A nanobody loop against 3-isopropylmalate dehydratase

The target was 3-isopropylmalate dehydratase, or possibly one domain of it. All structures and shifts in binding described here came from computation, not experiment.

Target sequence: MKITDLNGQQIEVTDLTAALEQAKYFKDCHHAPPDPVADKRQQAYWTDIYNKLIVLQSKPVDKRNNKQ

Starting nanobody: DVQLVESGGGLVQAGGSLRVSCAASGRPLSLYNVGWFRQAPGKEREFVAAIRSEGNKTYYADSVKGRFTISRDSAKNTVYLQMNSLKPEDTAVYYCAANSIKYLKGSYSEELYQYWGQGTQVTVSS

Predicted complex (target, then binder):
């Protein structure tokens, strides 16, 4: 399973459920001490990753066409 | 939490070699994917090299491939970047960074890295 990140790099997803949990955690993280510019950049990146992983989770793998 | 401190930067002539170190405290660095990034004046920070926690698989930016080697010494809780055949364009502040991400591979976007050192200056004179 692969996605393309916000910076155009391909990411291999090796455990979709675990990757979703990690992305969910990071999309809401904030820097300490506060760094709003860095927070915004990181949150946008991880929100993009999270949304793409949700799309992967929603794909009906069992329903993929088995016809040759 | 893991704390990272780079060292070993300095001034070196073009064609020379230098080894920078990333020493960790607080947690075993073997639990982390470690990356080196660099930032030249007026430029965005860019990926240089990375080593995965699992299997010690290594990755390099095309601009340094064949000249730089990343390695891990778990006994010293340290990651190294050996820089050979240095060029003036290698001049930058070098940062080490770490993450514990195991489920996403192939990207070295800096947003993936949670922990960062303060950087060490490398200057390559022509």
């Amino acid at each position: 399973m692969k996605i393309t990140d916000l910076n155009g790099q391909q990411i291999e997803v090796t455990d979709l459920t675990a990757a979703l949990e990690q992305a969910k955690y990071f999309k809401d993280c904030h820097h300490a001490p506060p760094d709003p510019v860095a927070d915004k950049r990181q949150q946008a990146y991880w929100t993009d990753i999270y949304n793409k992983l949700i799309v992967l989770q929603s794909k009906p793998v069992d329903k993929r066409n088995n016809k040759q | 939490d893991v704390q990272l401190v780079e060292s070993g930067g300095g001034l070196v002539q073009a064609g020379g070699s230098l080894r920078v170190s990333c020493a960790a405290s607080g947690r075993p660095l073997s639990l982390y994917n470690v990356g080196w990034f660099r930032q030249a004046p007026g430029k965005e920070r860019e990926f240089v090299a990375a080593i995965r926690s699992e299997g010690n698989k290594t990755y390099y930016a095309d601009s340094v491939k064949g000249r730089f080697t990343i390695s891990r010494d778990s006994a010293k809780n340290t990651v190294y970047l050996q820089m050979n055949s240095l060029k003036p364009e290698d001049t930058a502040v070098y940062y080490c960074a770490a993450n514990s991400i195991k489920y996403l591979k192939g990207s070295y976007s800096e947003e993936l890295y949670q922990y960062w050192g303060q950087g060490t200056q490398v200057t390559v004179s022509s």

Residues are numbered sequentially along each chain, not by an antibody scheme. The starting design met the target through its CDR3 loop. The backbones of binder Y103 and K105 hydrogen-bonded to those of target T14 and E12, while binder I101, L104 and L112 gathered around target W46. Binder S107 and S109 faced a polar patch formed by target D5, N7 and Q9, and binder E110 and E111 made salt bridges to R41 on a target helix.

Each mutant carried one or two swaps in the nanobody and was compared with the template, the best design up to that point.

1. Y103T and S107I were made together. The Y103 ring had rested against target D15, A18, A19 and Q22, while S107 had hydrogen-bonded to target D5 and touched Q9 and I11. The mutant was predicted to bind far worse and could not be placed reliably on the target. Threonine probably could not cover the helical surface beneath the ring, although the effects of the two swaps were not separated.

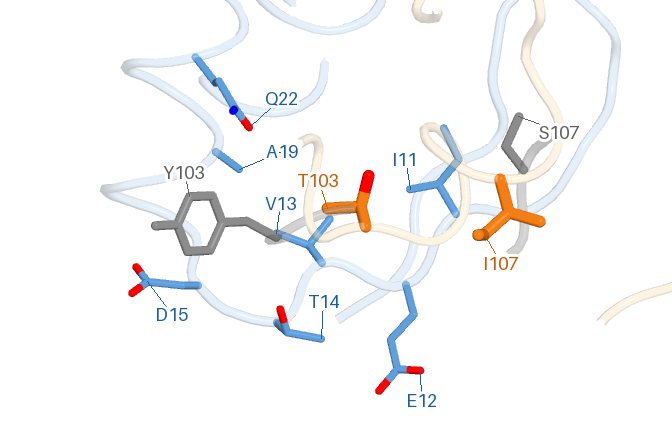
Y103T and S107I laid onto the template's pose near target I11, T14, D15, A19 and Q22, with old side chains gray, new ones orange and target residues blue. Throughout, dashed lines are the polar contacts of just the one model drawn; the text goes by what most predictions agree on, which may be fewer bonds.

2. L104N replaced a leucine that lay among target I11, V13, A19 and W46. Predicted binding was far worse, and no dependable arrangement of the complex emerged. Asparagine is close to leucine in size, so the likely cost was placing a polar amide in a hydrophobic pocket that offered little in exchange for its water.

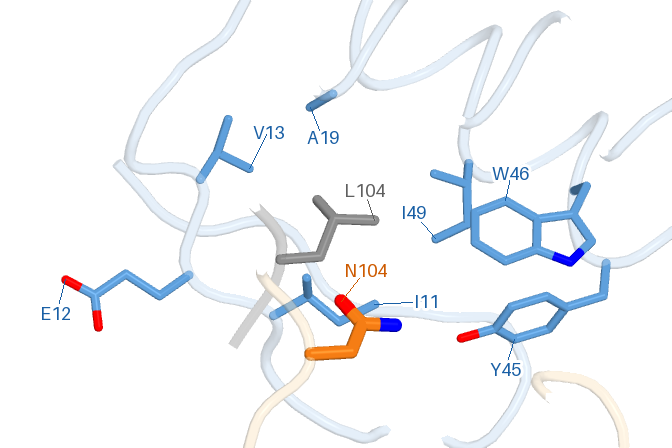
L104N with target I11, V13, A19, W46 and I49.

3. S107M and S109I exchanged two serines that both hydrogen-bonded to target D5. S109 had also bonded to target N7 and Q9 and leaned on Y45. This pair was predicted to bind worse. Its position on the target was uncertain, but the removal of both hydroxyls from the polar patch was a plausible cause.

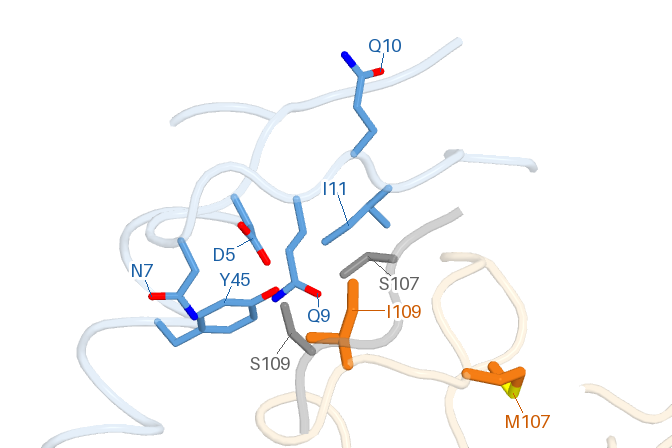
S107M and S109I beside target D5, N7, Q9, I11 and Y45.

4. Y108L changed a tyrosine whose contact was a backbone hydrogen bond to target Q9. The mutant was predicted to bind better and became the template. Leucine lay against Q9 in place of that bond, and binder K105 gained contact with target E12, while binder S107 let go of target D5 and I11. A slimmer, nonaromatic side chain may have settled more easily along the target strand.

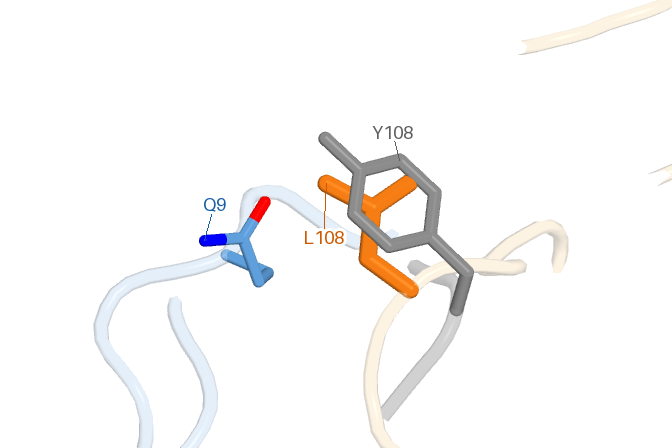
Y108L next to target Q9.

5. G106R was combined with L112W. The glycine had only grazed target I11, and the leucine had sat against target Y45 and W46. The combination was predicted to bind worse. R106 made little contact, whereas W112 kept both aromatic neighbours, reached I11 and hydrogen-bonded to Y45. New backbone hydrogen bonds also formed to target Q22 and A32. These gains did not explain the decline, which could have come from either swap.

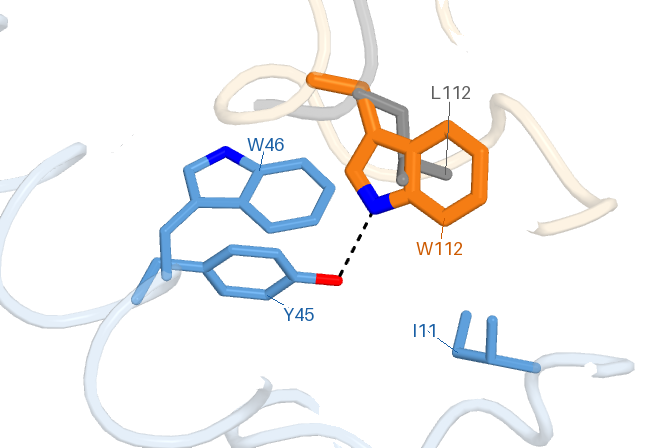
L112W with target I11, Y45 and W46.

6. K105T shortened a lysine that lay across target E12 and T14 and shared a backbone hydrogen bond with E12. The prediction was for worse binding. Threonine preserved the bond but lost the packing, and binder L108 came away from target Q9, although binder S107 recovered its contacts with target D5 and I11. The long lysine probably mattered both as a covering surface and as a positive charge near the glutamate.

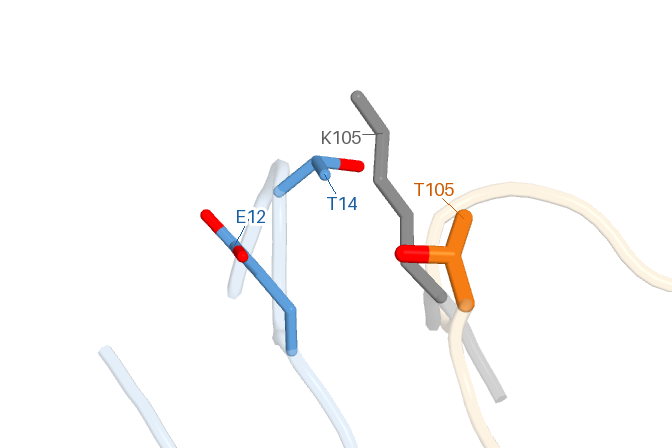
K105T alongside target E12 and T14.

7. S100D and E110R altered a serine at the fringe of target Q22 and a glutamate salt-bridged to target R41. The mutant was predicted to bind better, and both swaps entered the template. D100 remained at the fringe, R110 put a positive charge close to the positive R41, and binder K105 lost its packing against target E12. The contacts did not account for the gain, and neither swap could be credited alone, but that salt bridge appeared dispensable.

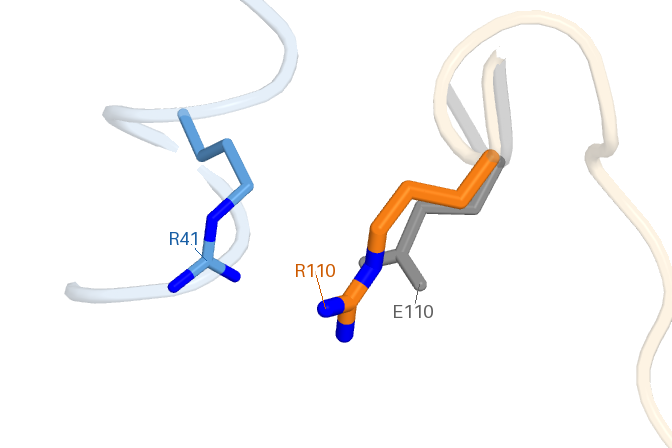
E110R near target R41.

8. S107V replaced a serine that by then had no consistent contact with the target. Predicted binding was better, so the valine was kept. It found no lasting partner either, though binder K105 again lay against target E12 and binder L104 lost a contact with target L53. Any benefit was probably indirect, perhaps through the influence of a branched side chain on the shape of the loop.

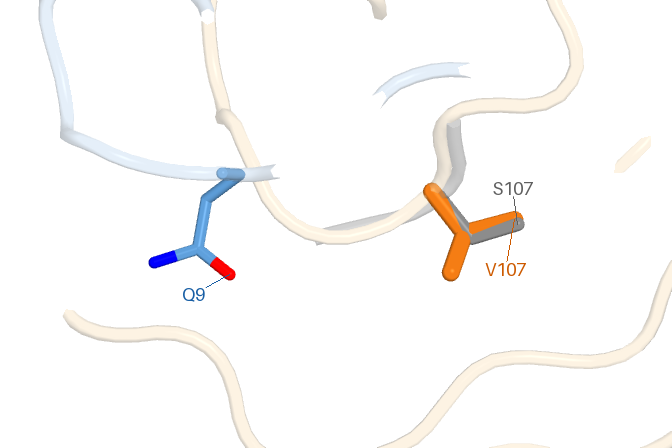
S107V with target Q9.

9. I101L and L108R were introduced together. In the template, I101 touched target Q22, F26 and W46, and L108 touched target Q9. This mutant was predicted to bind better and took over as the template. L101 retained F26 and W46 while giving up Q22, and R108 still lay against Q9. Leucine may have fitted the two rings more comfortably, or arginine may have suited a polar edge, but the pairing left the source of the gain open.

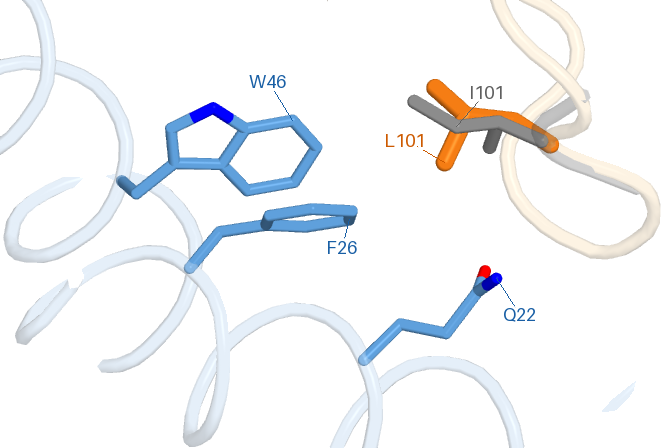
I101L beside target Q22, F26 and W46.

10. L104I was paired with G106Y. The leucine had been seated among target I11, A19, W46 and L53, and the glycine had brushed target Q10 and I11. The result was predicted to bind far worse, with no trustworthy placement on the target. Branching nearer the backbone may have spoiled the pocket fit, or a large ring in place of glycine may have distorted the loop.

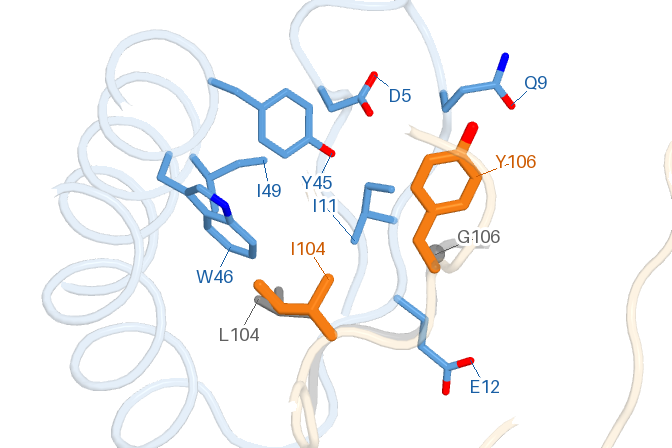
L104I and G106Y with target Q9, I11, E12, Y45, W46 and I49.

11. D100Q and L112F changed an aspartate in marginal contact with target Q22 and the leucine against target Y45 and W46. Far worse binding was predicted. Q100 had no regular partner, F112 added target I11 to the leucine's contacts, and binder E111 stopped packing against target R41. The larger ring may have displaced the neighbouring part of the loop, though the lost charge at position 100 could also have contributed.

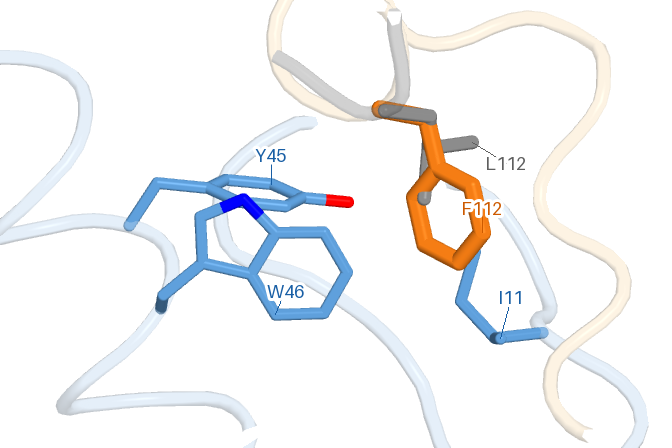
L112F among target I11, Y45 and W46.

12. L104W enlarged the residue lodged between target I11, A19, W46 and L53. The mutant was predicted to bind worse. Tryptophan kept those neighbours, added target V13, Q22, A23 and I49, and hydrogen-bonded to Q22. That a wider footprint did not help suggested a pocket suited to leucine, which took the bulky indole only with some strain.

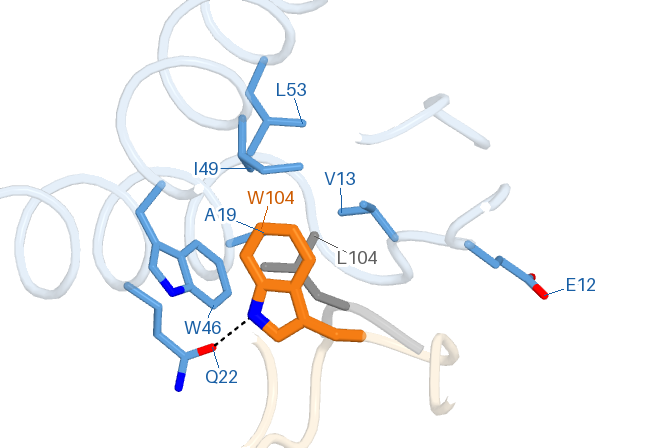
L104W with target V13, A19, Q22, W46, I49 and L53.

13. Y103L replaced the tyrosine that covered target D15, A18 and A19 and paired its backbone with target T14. Predicted binding became far worse. Leucine held the backbone hydrogen bond but, of those side-chain contacts, kept only A18. This single swap suggested that the broad tyrosine ring was needed to span the start of the target helix, and that hydrophobic character alone was insufficient.

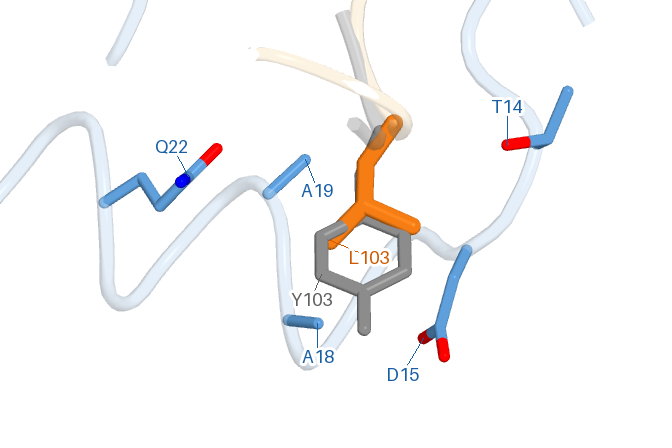
Y103L against target T14, D15, A18, A19 and Q22.

14. S109D substituted for a serine that hydrogen-bonded to target D5 and N7 and touched Y45. The mutant was predicted to bind worse. Aspartate kept N7 and Y45 and reached target Q9, but its negative charge now stood next to that of D5. Serine can donate a hydrogen bond to a carboxylate, whereas ionized aspartate cannot, so an attraction had probably become a repulsion.

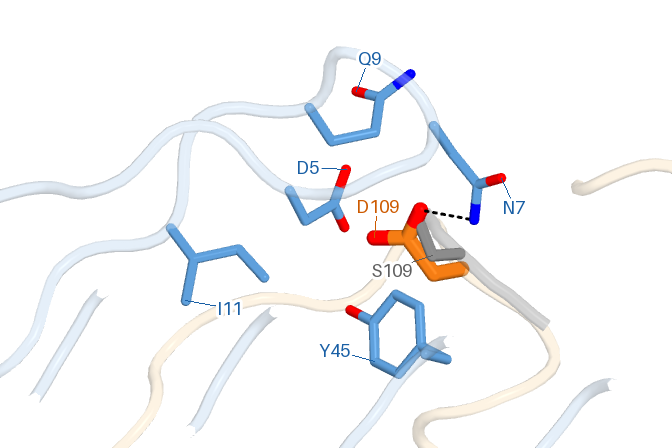
S109D beside target D5, N7, Q9 and Y45.

15. R108K exchanged the arginine lying against target Q9 for another basic residue. Predicted binding was essentially unchanged, and the template kept its arginine. Lysine rested on Q9 as well, which implied that the guanidinium group had no special role and that another long, flexible side chain could serve.

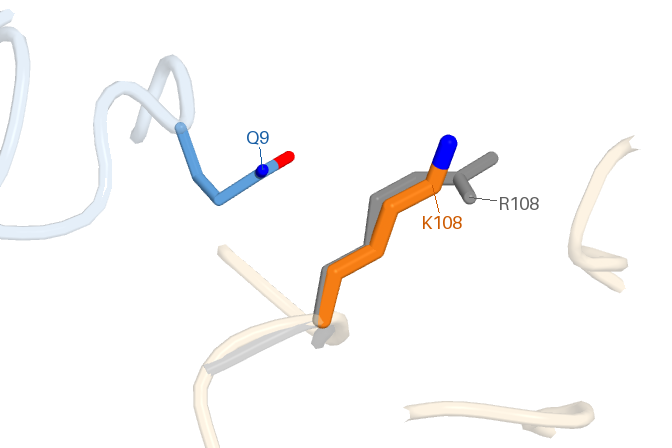
R108K next to target Q9.

16. R110Y and E111L changed adjacent residues. R110 had stood near target R41, while E111 had hydrogen-bonded to target N7, lain against R41, Q42 and Y45, and made backbone hydrogen bonds to Q42 and W46. The pair was predicted to bind worse. Y110 scarcely reached R41. L111 kept the packing but lost the bonds to N7 and Q42, and binder L101 left target F26. Losing the glutamate's polar contacts may have outweighed any relief of repulsion at position 110.

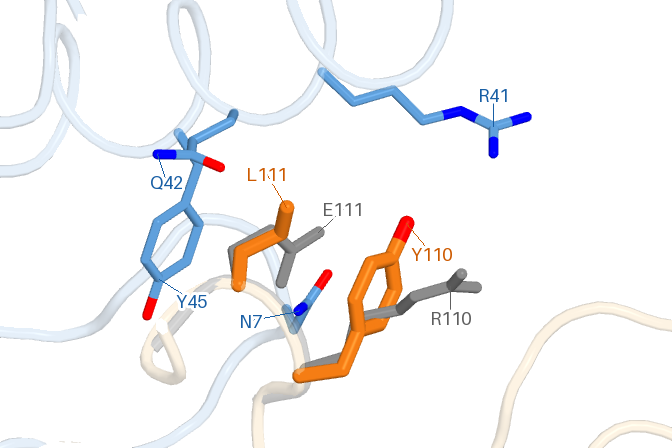
R110Y and E111L with target N7, R41, Q42 and Y45.

17. G106T added a side chain where glycine had only skimmed target Q10 and I11. This mutant was predicted to bind far worse. Threonine pressed against I11, and the nanobody's framework residue E44 gained a salt bridge to target R41, so no lost contact explained the result. The loop may have needed the backbone freedom or small size of glycine, a reading consistent with both earlier double mutants at this position.

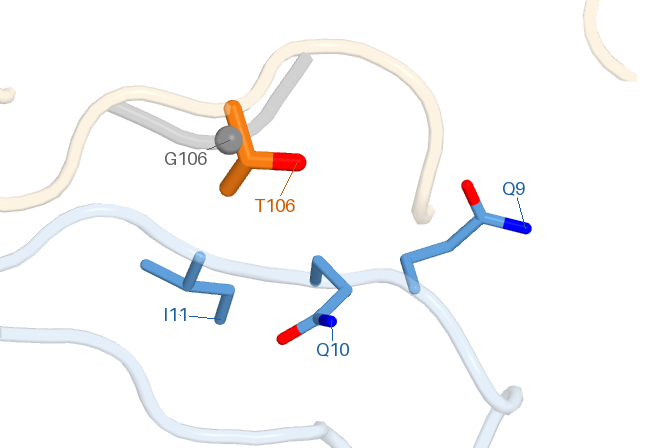
G106T alongside target Q9, Q10 and I11.

18. L101Y replaced the leucine resting on target F26 and W46. The prediction was for far worse binding. Tyrosine kept both contacts and added target Q22, so the contacts alone gave no reason for the fall. Since leucine and isoleucine had both been accommodated, the site may have been too tight for a rigid ring with a polar tip.

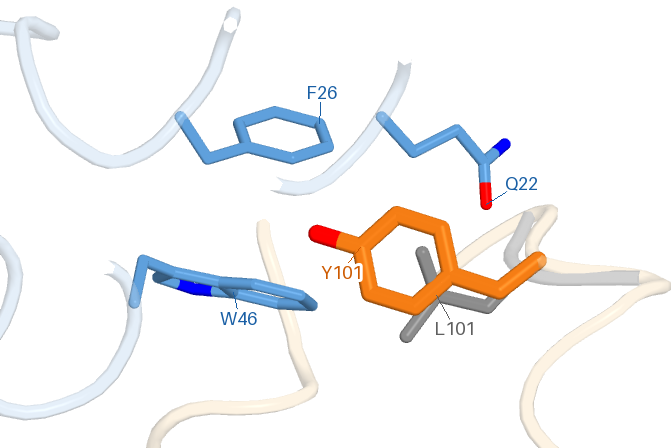
L101Y with target Q22, F26 and W46.

The best design overall was mutant 9, which differed from the start by S100D, I101L, S107V, Y108R and E110R. It was predicted to bind far better than the starting nanobody, and its interface was modelled with confidence.

Final nanobody: DVQLVESGGGLVQAGGSLRVSCAASGRPLSLYNVGWFRQAPGKEREFVAAIRSEGNKTYYADSVKGRFTISRDSAKNTVYLQMNSLKPEDTAVYYCAANDLKYLKGVRSRELYQYWGQGTQVTVSS

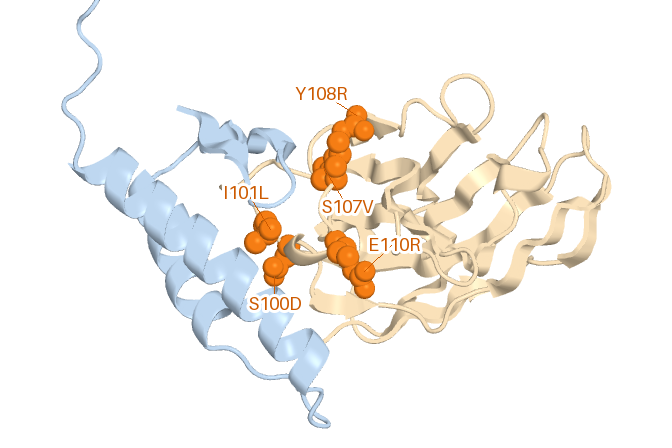
The whole final complex, with the target pale blue, the nanobody pale orange and the side chains that differ from the start shown as orange spheres.

For this target, the predictions favored a CDR3 loop with closely fitted side chains. The clearest needs were a tyrosine at binder position 103 over target D15, A18 and A19, a leucine at 104 in the hydrophobic pocket beside target W46, and a lysine at 105 along target E12 and T14, with the backbones of 103 and 105 hydrogen-bonded to the target's. Binder position 101 suited an aliphatic residue against target F26 and W46, position 106 suited glycine, and position 109 suited a small hydrogen-bond donor facing target D5 and N7.

Binder E111 and L112 also seemed worth keeping against the target helix bearing Y45 and W46, though that evidence came only from paired swaps, as did the support for binder D100 and R110. There was more freedom at the margin, where valine was preferred to serine at binder position 107 and leucine, arginine or lysine served at 108. The predictions argued against a polar residue in the pocket, an acid beside target D5, and aromatic replacements for the interface leucines, even when those rings touched more of the target.